# Side-chain recognition of a 4Fe-4S Wbl-type protein by an antibody Fv

A surface built from loops and short helices asks a binder to pair with exposed backbone and charged side chains while covering small nonpolar patches. This problem was examined for the 4Fe-4S Wbl-type domain-containing protein of Aquamicrobium defluvii. All structures and binding effects are computed estimates that await experimental testing.

Target sequence: MFPVRRWPLTDLVWRQFETFDLVMELARVDMACAARMDGGKAMAEARRTCLHCQVRERCRSLLARGAHPGEVMAICPNAHFFAQCARMKDHGSAAPDGPR

Starting Fv: VH: EVKLHQSGAELVNPGASVKISCKAPGYDITDFRTEWVKQRPGHGLEWIGEIYLGFGTINYNEKFKDKATFTADTSSNTAYMQLSSLTSDDSAVYYCAKDDFVYWGQGTTVTVSS VL: DIELTQSPSSMYASLGERVTITCKASQDIMVYLNWFQQKPGKSPKTLIYHADQLADGVPSRFSGSGSGQDYSLIISSLEFEDMGIYYCLQNFNVPFTFGGGTKLELK

Predicted starting complex, target first:
């Protein structure tokens, strides 16, 4: 899932936003869980961490080569955050009628 | 329907090599990852490895790194797996697969004469 | 390597019966689990990918569930054509690994 609302003027920032979204999709994160954690502060912090990531070129290289999720999670500073939201879906139960 | 087409059955002598081909008509092999799988009675299914043709990325299962070699030819749009130094343990059905194992080839039976 | 343990290894079931096959991974695989069916002499046919996504052309009586380390394949009402061997596969990390299979036979 890519943010495709406009042509980016600042390639680095847009590339890192795209990178974060690709990694989150790869980690199969429950978006509702991630968005609610700490009132949204956890997600904002995770995006800032990704913007300043010291391995962003390695991460993008892995993604560009179609690396598997375990390879990406091994280097991602947000791996623990993503895992928490995947695990939390057992407790937060999708709303009785919520999409999975 | 997506169909992967593999080369035909092989009957070979011990010590020889065999090269199995895999094609997905209508799809560019640089756009997808090709997976290779071995199946023997009593040993289940074993992942041999994969090749991602767009970047030349290759991952071998350690068990097969001295047995299997992956190549591809973009001009013929074909992926290949070569098995070397064949023994009776290499007698099996070999599959290719694509799109994270959603689509499978018909299989190639390799029989190594004893 | 990530081990997948399928249960049961074989079973008998009657037409119309609800069938459940389980697959347990040795670590969290983040729903990167496929289910496929193989009939004698045939190539595998993928039923479910990403734990719960029904593959194109697969009957809706098939469904998948699970997360983390624990996954299930469910056939809501068994039909004669469902006889065969069922396998799980993880594609979370290399080397990719398969479950030992579950042979489903008509009672």

Numbering is sequential along each chain. Binder residues are marked HC (heavy chain) or LC (light chain), and unmarked residues belong to the target. Each step was made from the baseline, the best design so far.

## HC R33N/E50V

HC Arg33 (CDR-H1) and HC Glu50 (CDR-H2) both lay against His68, hydrogen bonding to the Gly66 backbone and His68, respectively. Following R33N/E50V, the Fv was predicted to bind far less tightly. No reliable pose emerged, plausibly because asparagine lacks arginine's reach and valine's side chain cannot hydrogen bond.

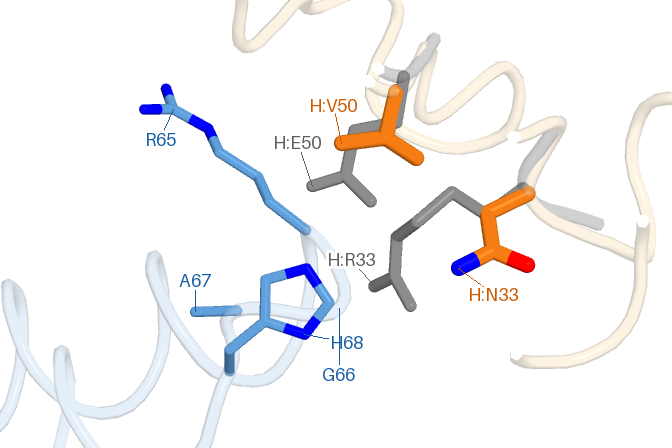
HC R33N/E50V on the baseline pose near Gly66 and His68, with old side chains gray, new ones orange and target residues blue. Here and below, any dashes link polar atoms that lie close in one sampled model; the text goes by what most predictions agree on, which may be fewer bonds.

## HC R33K/Y52L

This step shortened the cation beside Gly66 and His68 and replaced HC Tyr52, which had no steady contact. The predicted binding call was greatly weakened, and the complex could not be placed confidently. Positive charge alone may be insufficient, although the tyrosine's loss could also have contributed.

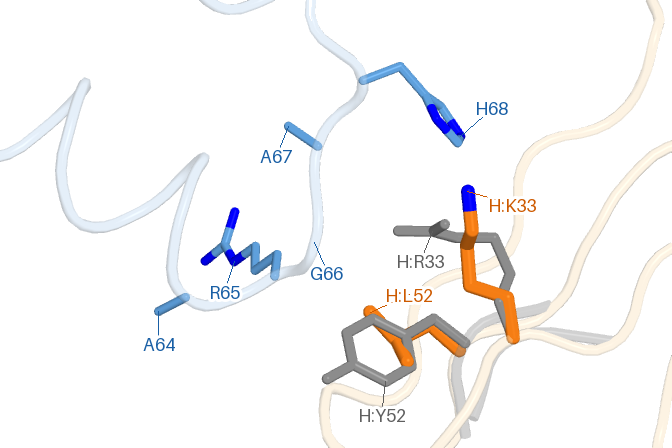
HC R33K/Y52L on the baseline pose, with Arg65, Gly66 and His68.

## LC Y32F/A55K

LC Tyr32 (CDR-L1) hydrogen bonded to the Leu26 backbone and contacted Leu26, Arg28 and Pro69, while LC Ala55 had no steady partner. The modeled complex suggested that Y32F/A55K tightened binding greatly, making this the baseline.

In a shifted pose, LC Phe32 rested on Ala27, Arg28 and Pro69, and LC Met30 and LC Val31 reached Ala86. LC Lys55 made no steady contact. Removing the hydroxyl may have let the ring settle better, though neither change was tested alone.

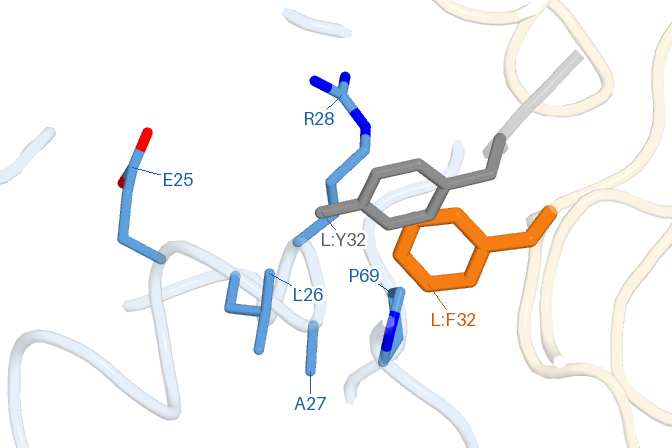
LC Y32F with Leu26, Ala27, Arg28 and Pro69.

## LC F32I/H50F

Next came changes to that phenylalanine and to LC His50 (CDR-L2), which by now both packed against and hydrogen bonded to Arg28. Following F32I/H50F, much weaker binding was predicted. No dependable pose remained; Arg28 had presumably lost both a flat aromatic neighbor and a polar partner.

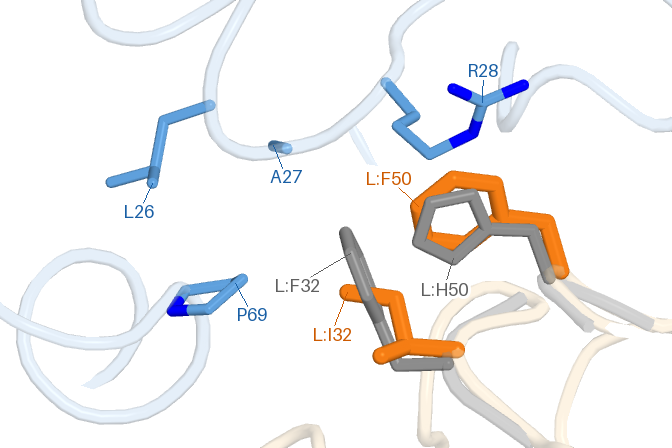
LC F32I/H50F on the baseline pose, with Ala27, Arg28 and Pro69.

## HC R33K/F55I

Lysine again replaced the arginine at Gly66 and His68, while isoleucine replaced HC Phe55 (CDR-H2), which covered Ala64, Arg65 and Gly66. The computed call was greatly weakened binding. Without a trustworthy pose, the recurring loss of arginine was a suspect rather than a demonstrated cause.

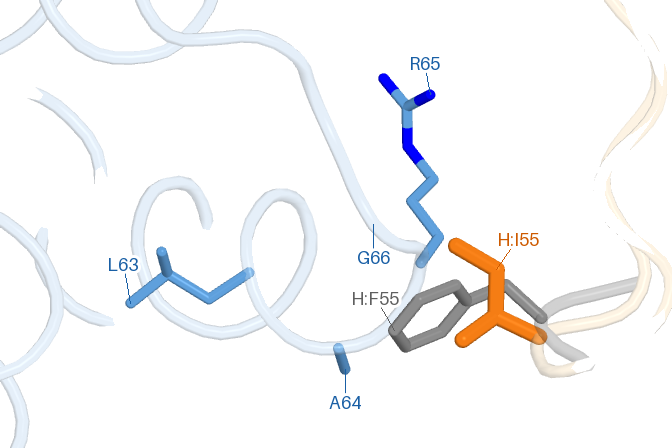
HC F55I on the baseline pose, with Ala64, Arg65 and Gly66.

## HC R33K/F55N

The same two contact positions were changed, now with a polar amide replacing the ring. The modeling suggested far looser binding and again gave no convincing pose. Three different companion changes had thus accompanied R33K with the same result, implicating the loss of arginine's planar, multiple-donor guanidinium group.

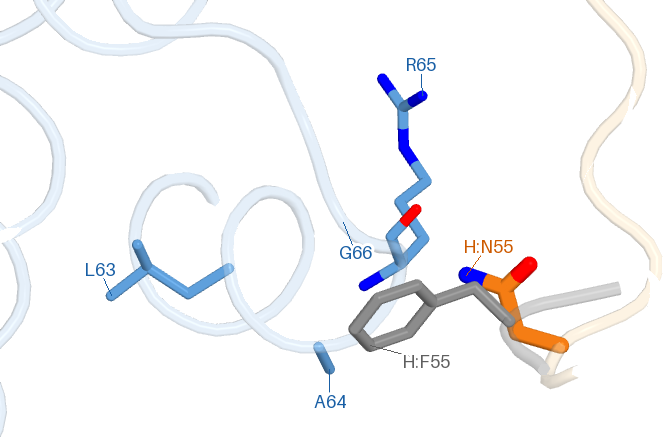
HC F55N on the baseline pose, with Ala64, Arg65 and Gly66.

## HC R33P/LC D52S

Proline replaced HC Arg33 at the Gly66 loop, and serine replaced LC Asp52, which touched Met88. Following these changes, the Fv was predicted to bind less tightly.

The pose moved: HC Pro33 only grazed Arg5, and LC Ser52 had no steady contact. HC Glu50 left His68 for a salt bridge with Arg5, while HC Tyr52 bonded to the Arg5 backbone and HC Phe32 met Arg6. These contacts apparently compensated poorly for the original grip.

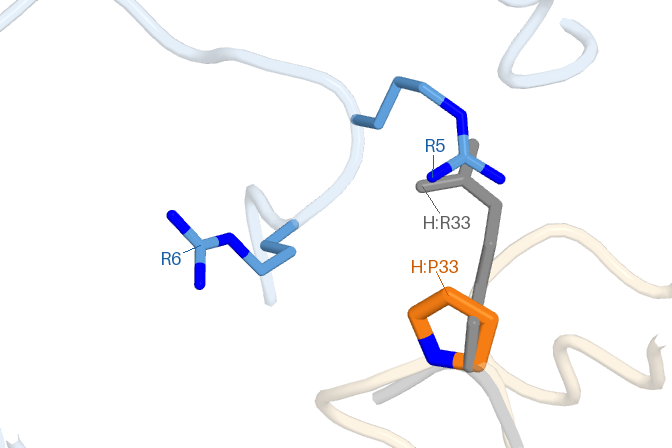
HC R33P near Arg5 and Arg6, with the baseline binder laid onto the new pose.

## HC F55L/LC Q53R

HC Phe55 spanned Ala64 to Gly66, whereas LC Gln53 merely brushed Met88, Lys89 and Asp90. For F55L/Q53R, the predicted call was essentially unchanged, and the baseline stood. The pose shifted, with HC Leu55 retaining only Arg65 and LC Arg53 skimming Asp90, so the ring's wider coverage seemed dispensable.

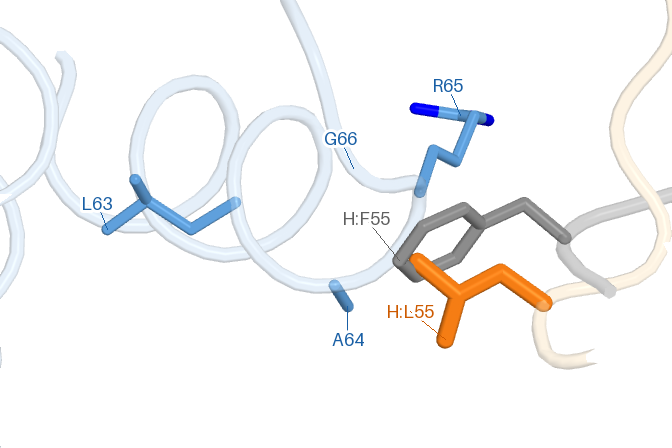
HC F55L with Ala64, Arg65 and Gly66.

## HC F55V/LC F92I

Branched aliphatic residues replaced HC Phe55 and LC Phe92 (CDR-L3). The latter covered Pro69, Gly70 and Met73 and shared a backbone hydrogen bond with Gly70. The modeled complex suggested much looser binding.

In an altered pose, LC Ile92 kept that bond but packed only on Pro69. HC Val55 retained Arg65, as leucine had, making lost aromatic coverage at LC position 92 the likelier explanation.

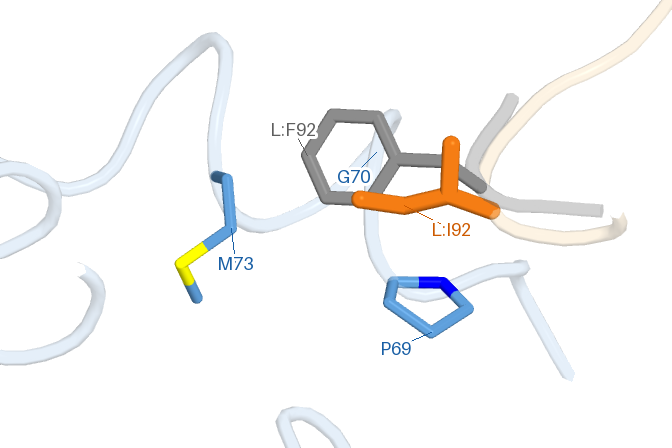
LC F92I with Pro69, Gly70 and Met73.

## HC F55K/D100E

Lysine replaced the ring over Ala64 to Gly66, and HC Asp100 (CDR-H3), which lacked steady contacts, was lengthened. Following F55K/D100E, tighter binding was predicted, and the pair entered the baseline. HC Lys55 touched only Arg65, and HC Glu100 had no steady partner, so the contacts did not explain the gain.

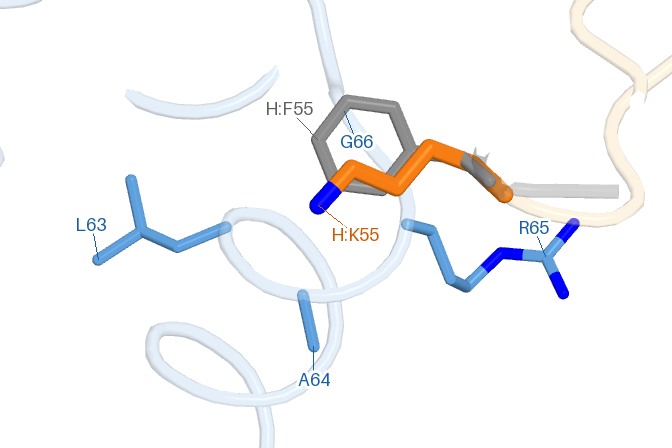
HC F55K with Ala64, Arg65 and Gly66.

## HC E50D/LC F96A

Two neighbors of His68 were shortened: its hydrogen-bond partner HC Glu50 and the ring of LC Phe96. The computed call was weakened binding. HC Asp50 scarcely reached the histidine, LC Ala96 lost contact, and LC Asp52 no longer packed on Lys89. New contacts from LC Val94 to His68 and LC Val31 to Arg87 apparently could not offset the looser enclosure.

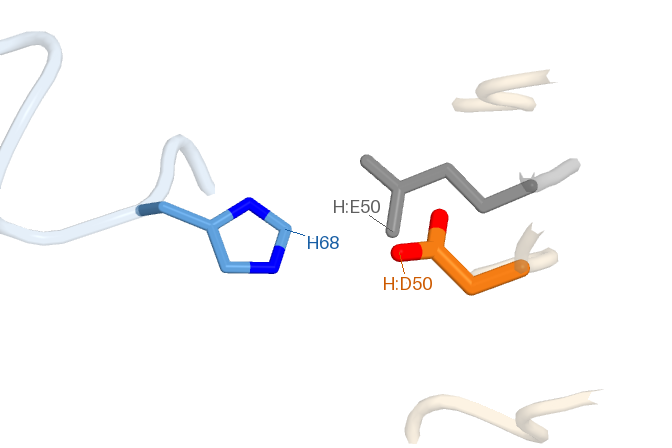
HC E50D with His68.

## HC R33L/LC H50Q

HC Arg33 now hydrogen bonded to both Gly66 and His68, and LC His50 still engaged Arg28. The modeling suggested that R33L/H50Q loosened binding greatly. No pose was credible. Leucine cannot reproduce arginine's bonds and glutamine lacks histidine's ring, so either change could have contributed.

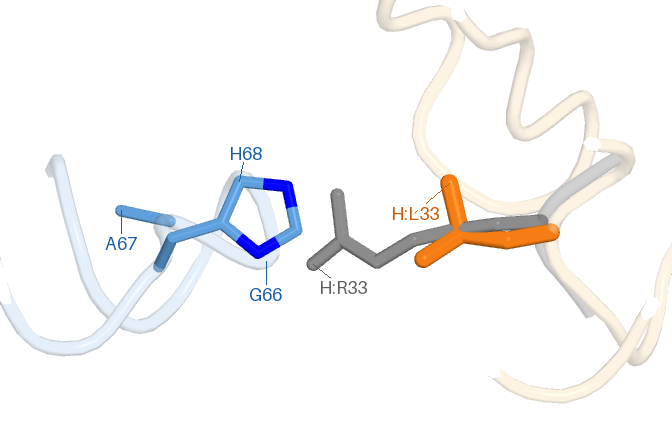
HC R33L on the baseline pose, with Gly66, Ala67 and His68.

## LC F92Y/F96L

These changes altered the rings lying over Pro69, Gly70 and Met73 and against His68, respectively. Following F92Y/F96L, binding was predicted to stay about the same, and the baseline was retained. Both replacements preserved their contacts, while His68 gained a hydrogen bond to the LC Asn91 backbone and packing from LC Val94. An aromatic ring at the first position and nonpolar bulk at the second seemed sufficient.

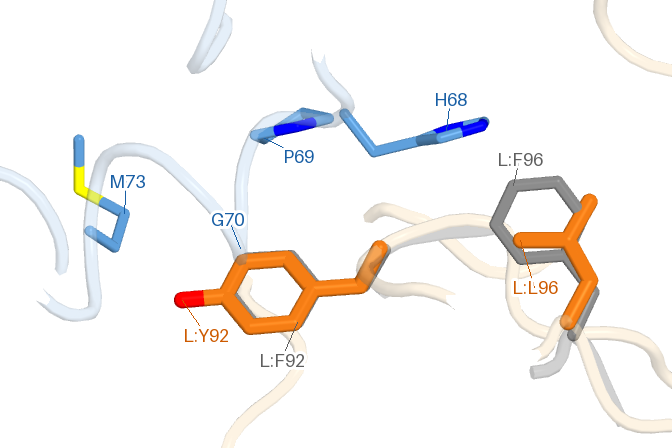
LC F92Y/F96L with His68, Pro69, Gly70 and Met73.

## HC F32K/LC N93R

HC Phe32 had no steady contact, and LC Asn93 lay against Gly70. With both made cationic, the predicted call was improved binding, establishing a new baseline.

Neither gained a partner, and LC Val31 lost Ala86. Elsewhere, however, HC Asp99 and HC Glu100 formed salt bridges with Arg100, which also met HC Val102. Capturing this terminal arginine may explain the gain, although the link to either change was unclear.

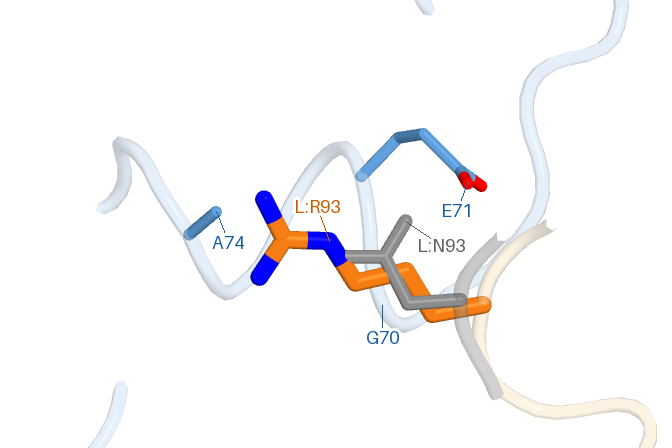
LC N93R with Gly70, Glu71 and Ala74.

## HC K55N/LC Y49K

HC Lys55 touched Arg65, and the framework residue LC Tyr49 lay against Asp97 and Arg100. The modeled complex suggested that K55N/Y49K loosened binding.

HC Asn55 added a hydrogen bond to the Arg65 backbone, and LC Val31 regained Ala86, but LC Lys49 had no steady contact. The HC Asp99 salt bridge disappeared, as did packing by HC Tyr52 on Gly66 and HC Thr57 on Arg65. Exchanging a ring for a cation beside Arg100 plausibly unsettled the target's tail.

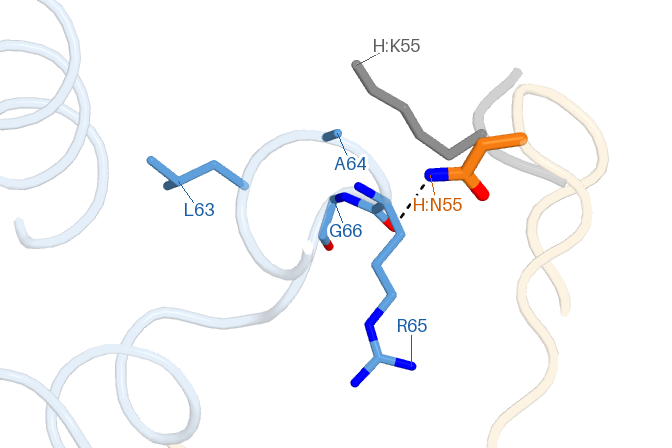
HC K55N with Ala64, Arg65 and Gly66.

## The resulting design and the needs of the site

The best design carried HC F32K/F55K/D100E and LC Y32F/A55K/N93R. It had a confidently modeled interface and was predicted to bind far better than the starting Fv.

Final Fv: VH: EVKLHQSGAELVNPGASVKISCKAPGYDITDKRTEWVKQRPGHGLEWIGEIYLGKGTINYNEKFKDKATFTADTSSNTAYMQLSSLTSDDSAVYYCAKDEFVYWGQGTTVTVSS VL: DIELTQSPSSMYASLGERVTITCKASQDIMVFLNWFQQKPGKSPKTLIYHADQLKDGVPSRFSGSGSGQDYSLIISSLEFEDMGIYYCLQNFRVPFTFGGGTKLELK

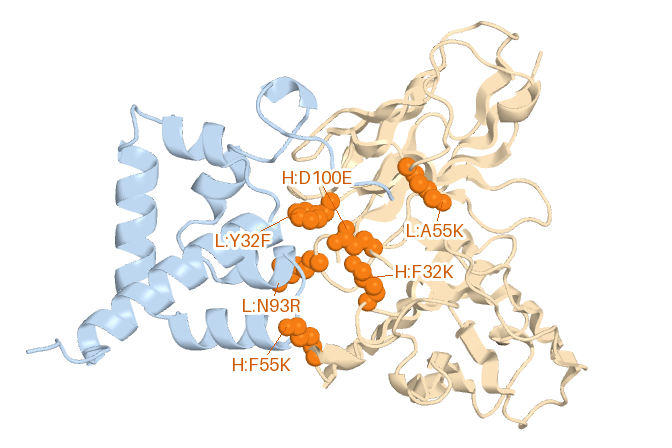
The final complex, with the target pale blue, the binder pale orange and changed side chains as orange spheres.

Although paired changes limit attribution, the predictions favor enclosing the Gly66 to His68 loop with arginine at HC 33, glutamate at HC 50 and a sizable nonpolar residue at LC 96. They favor phenylalanine at LC 32 against Ala27, Arg28 and Pro69, histidine at LC 50 beside Arg28, and phenylalanine or tyrosine at LC 92 over Pro69, Gly70 and Met73. Arg100 appears best served by acidic residues at HC 99 and HC 100, with tyrosine at LC 49, while HC 55 accepts leucine or lysine.

The predictions argue against replacing HC Arg33, even with lysine, shortening the side chains around His68 to aspartate and alanine, exchanging the rings at LC 32 or LC 92 for isoleucine, or substituting lysine for the tyrosine beside Arg100.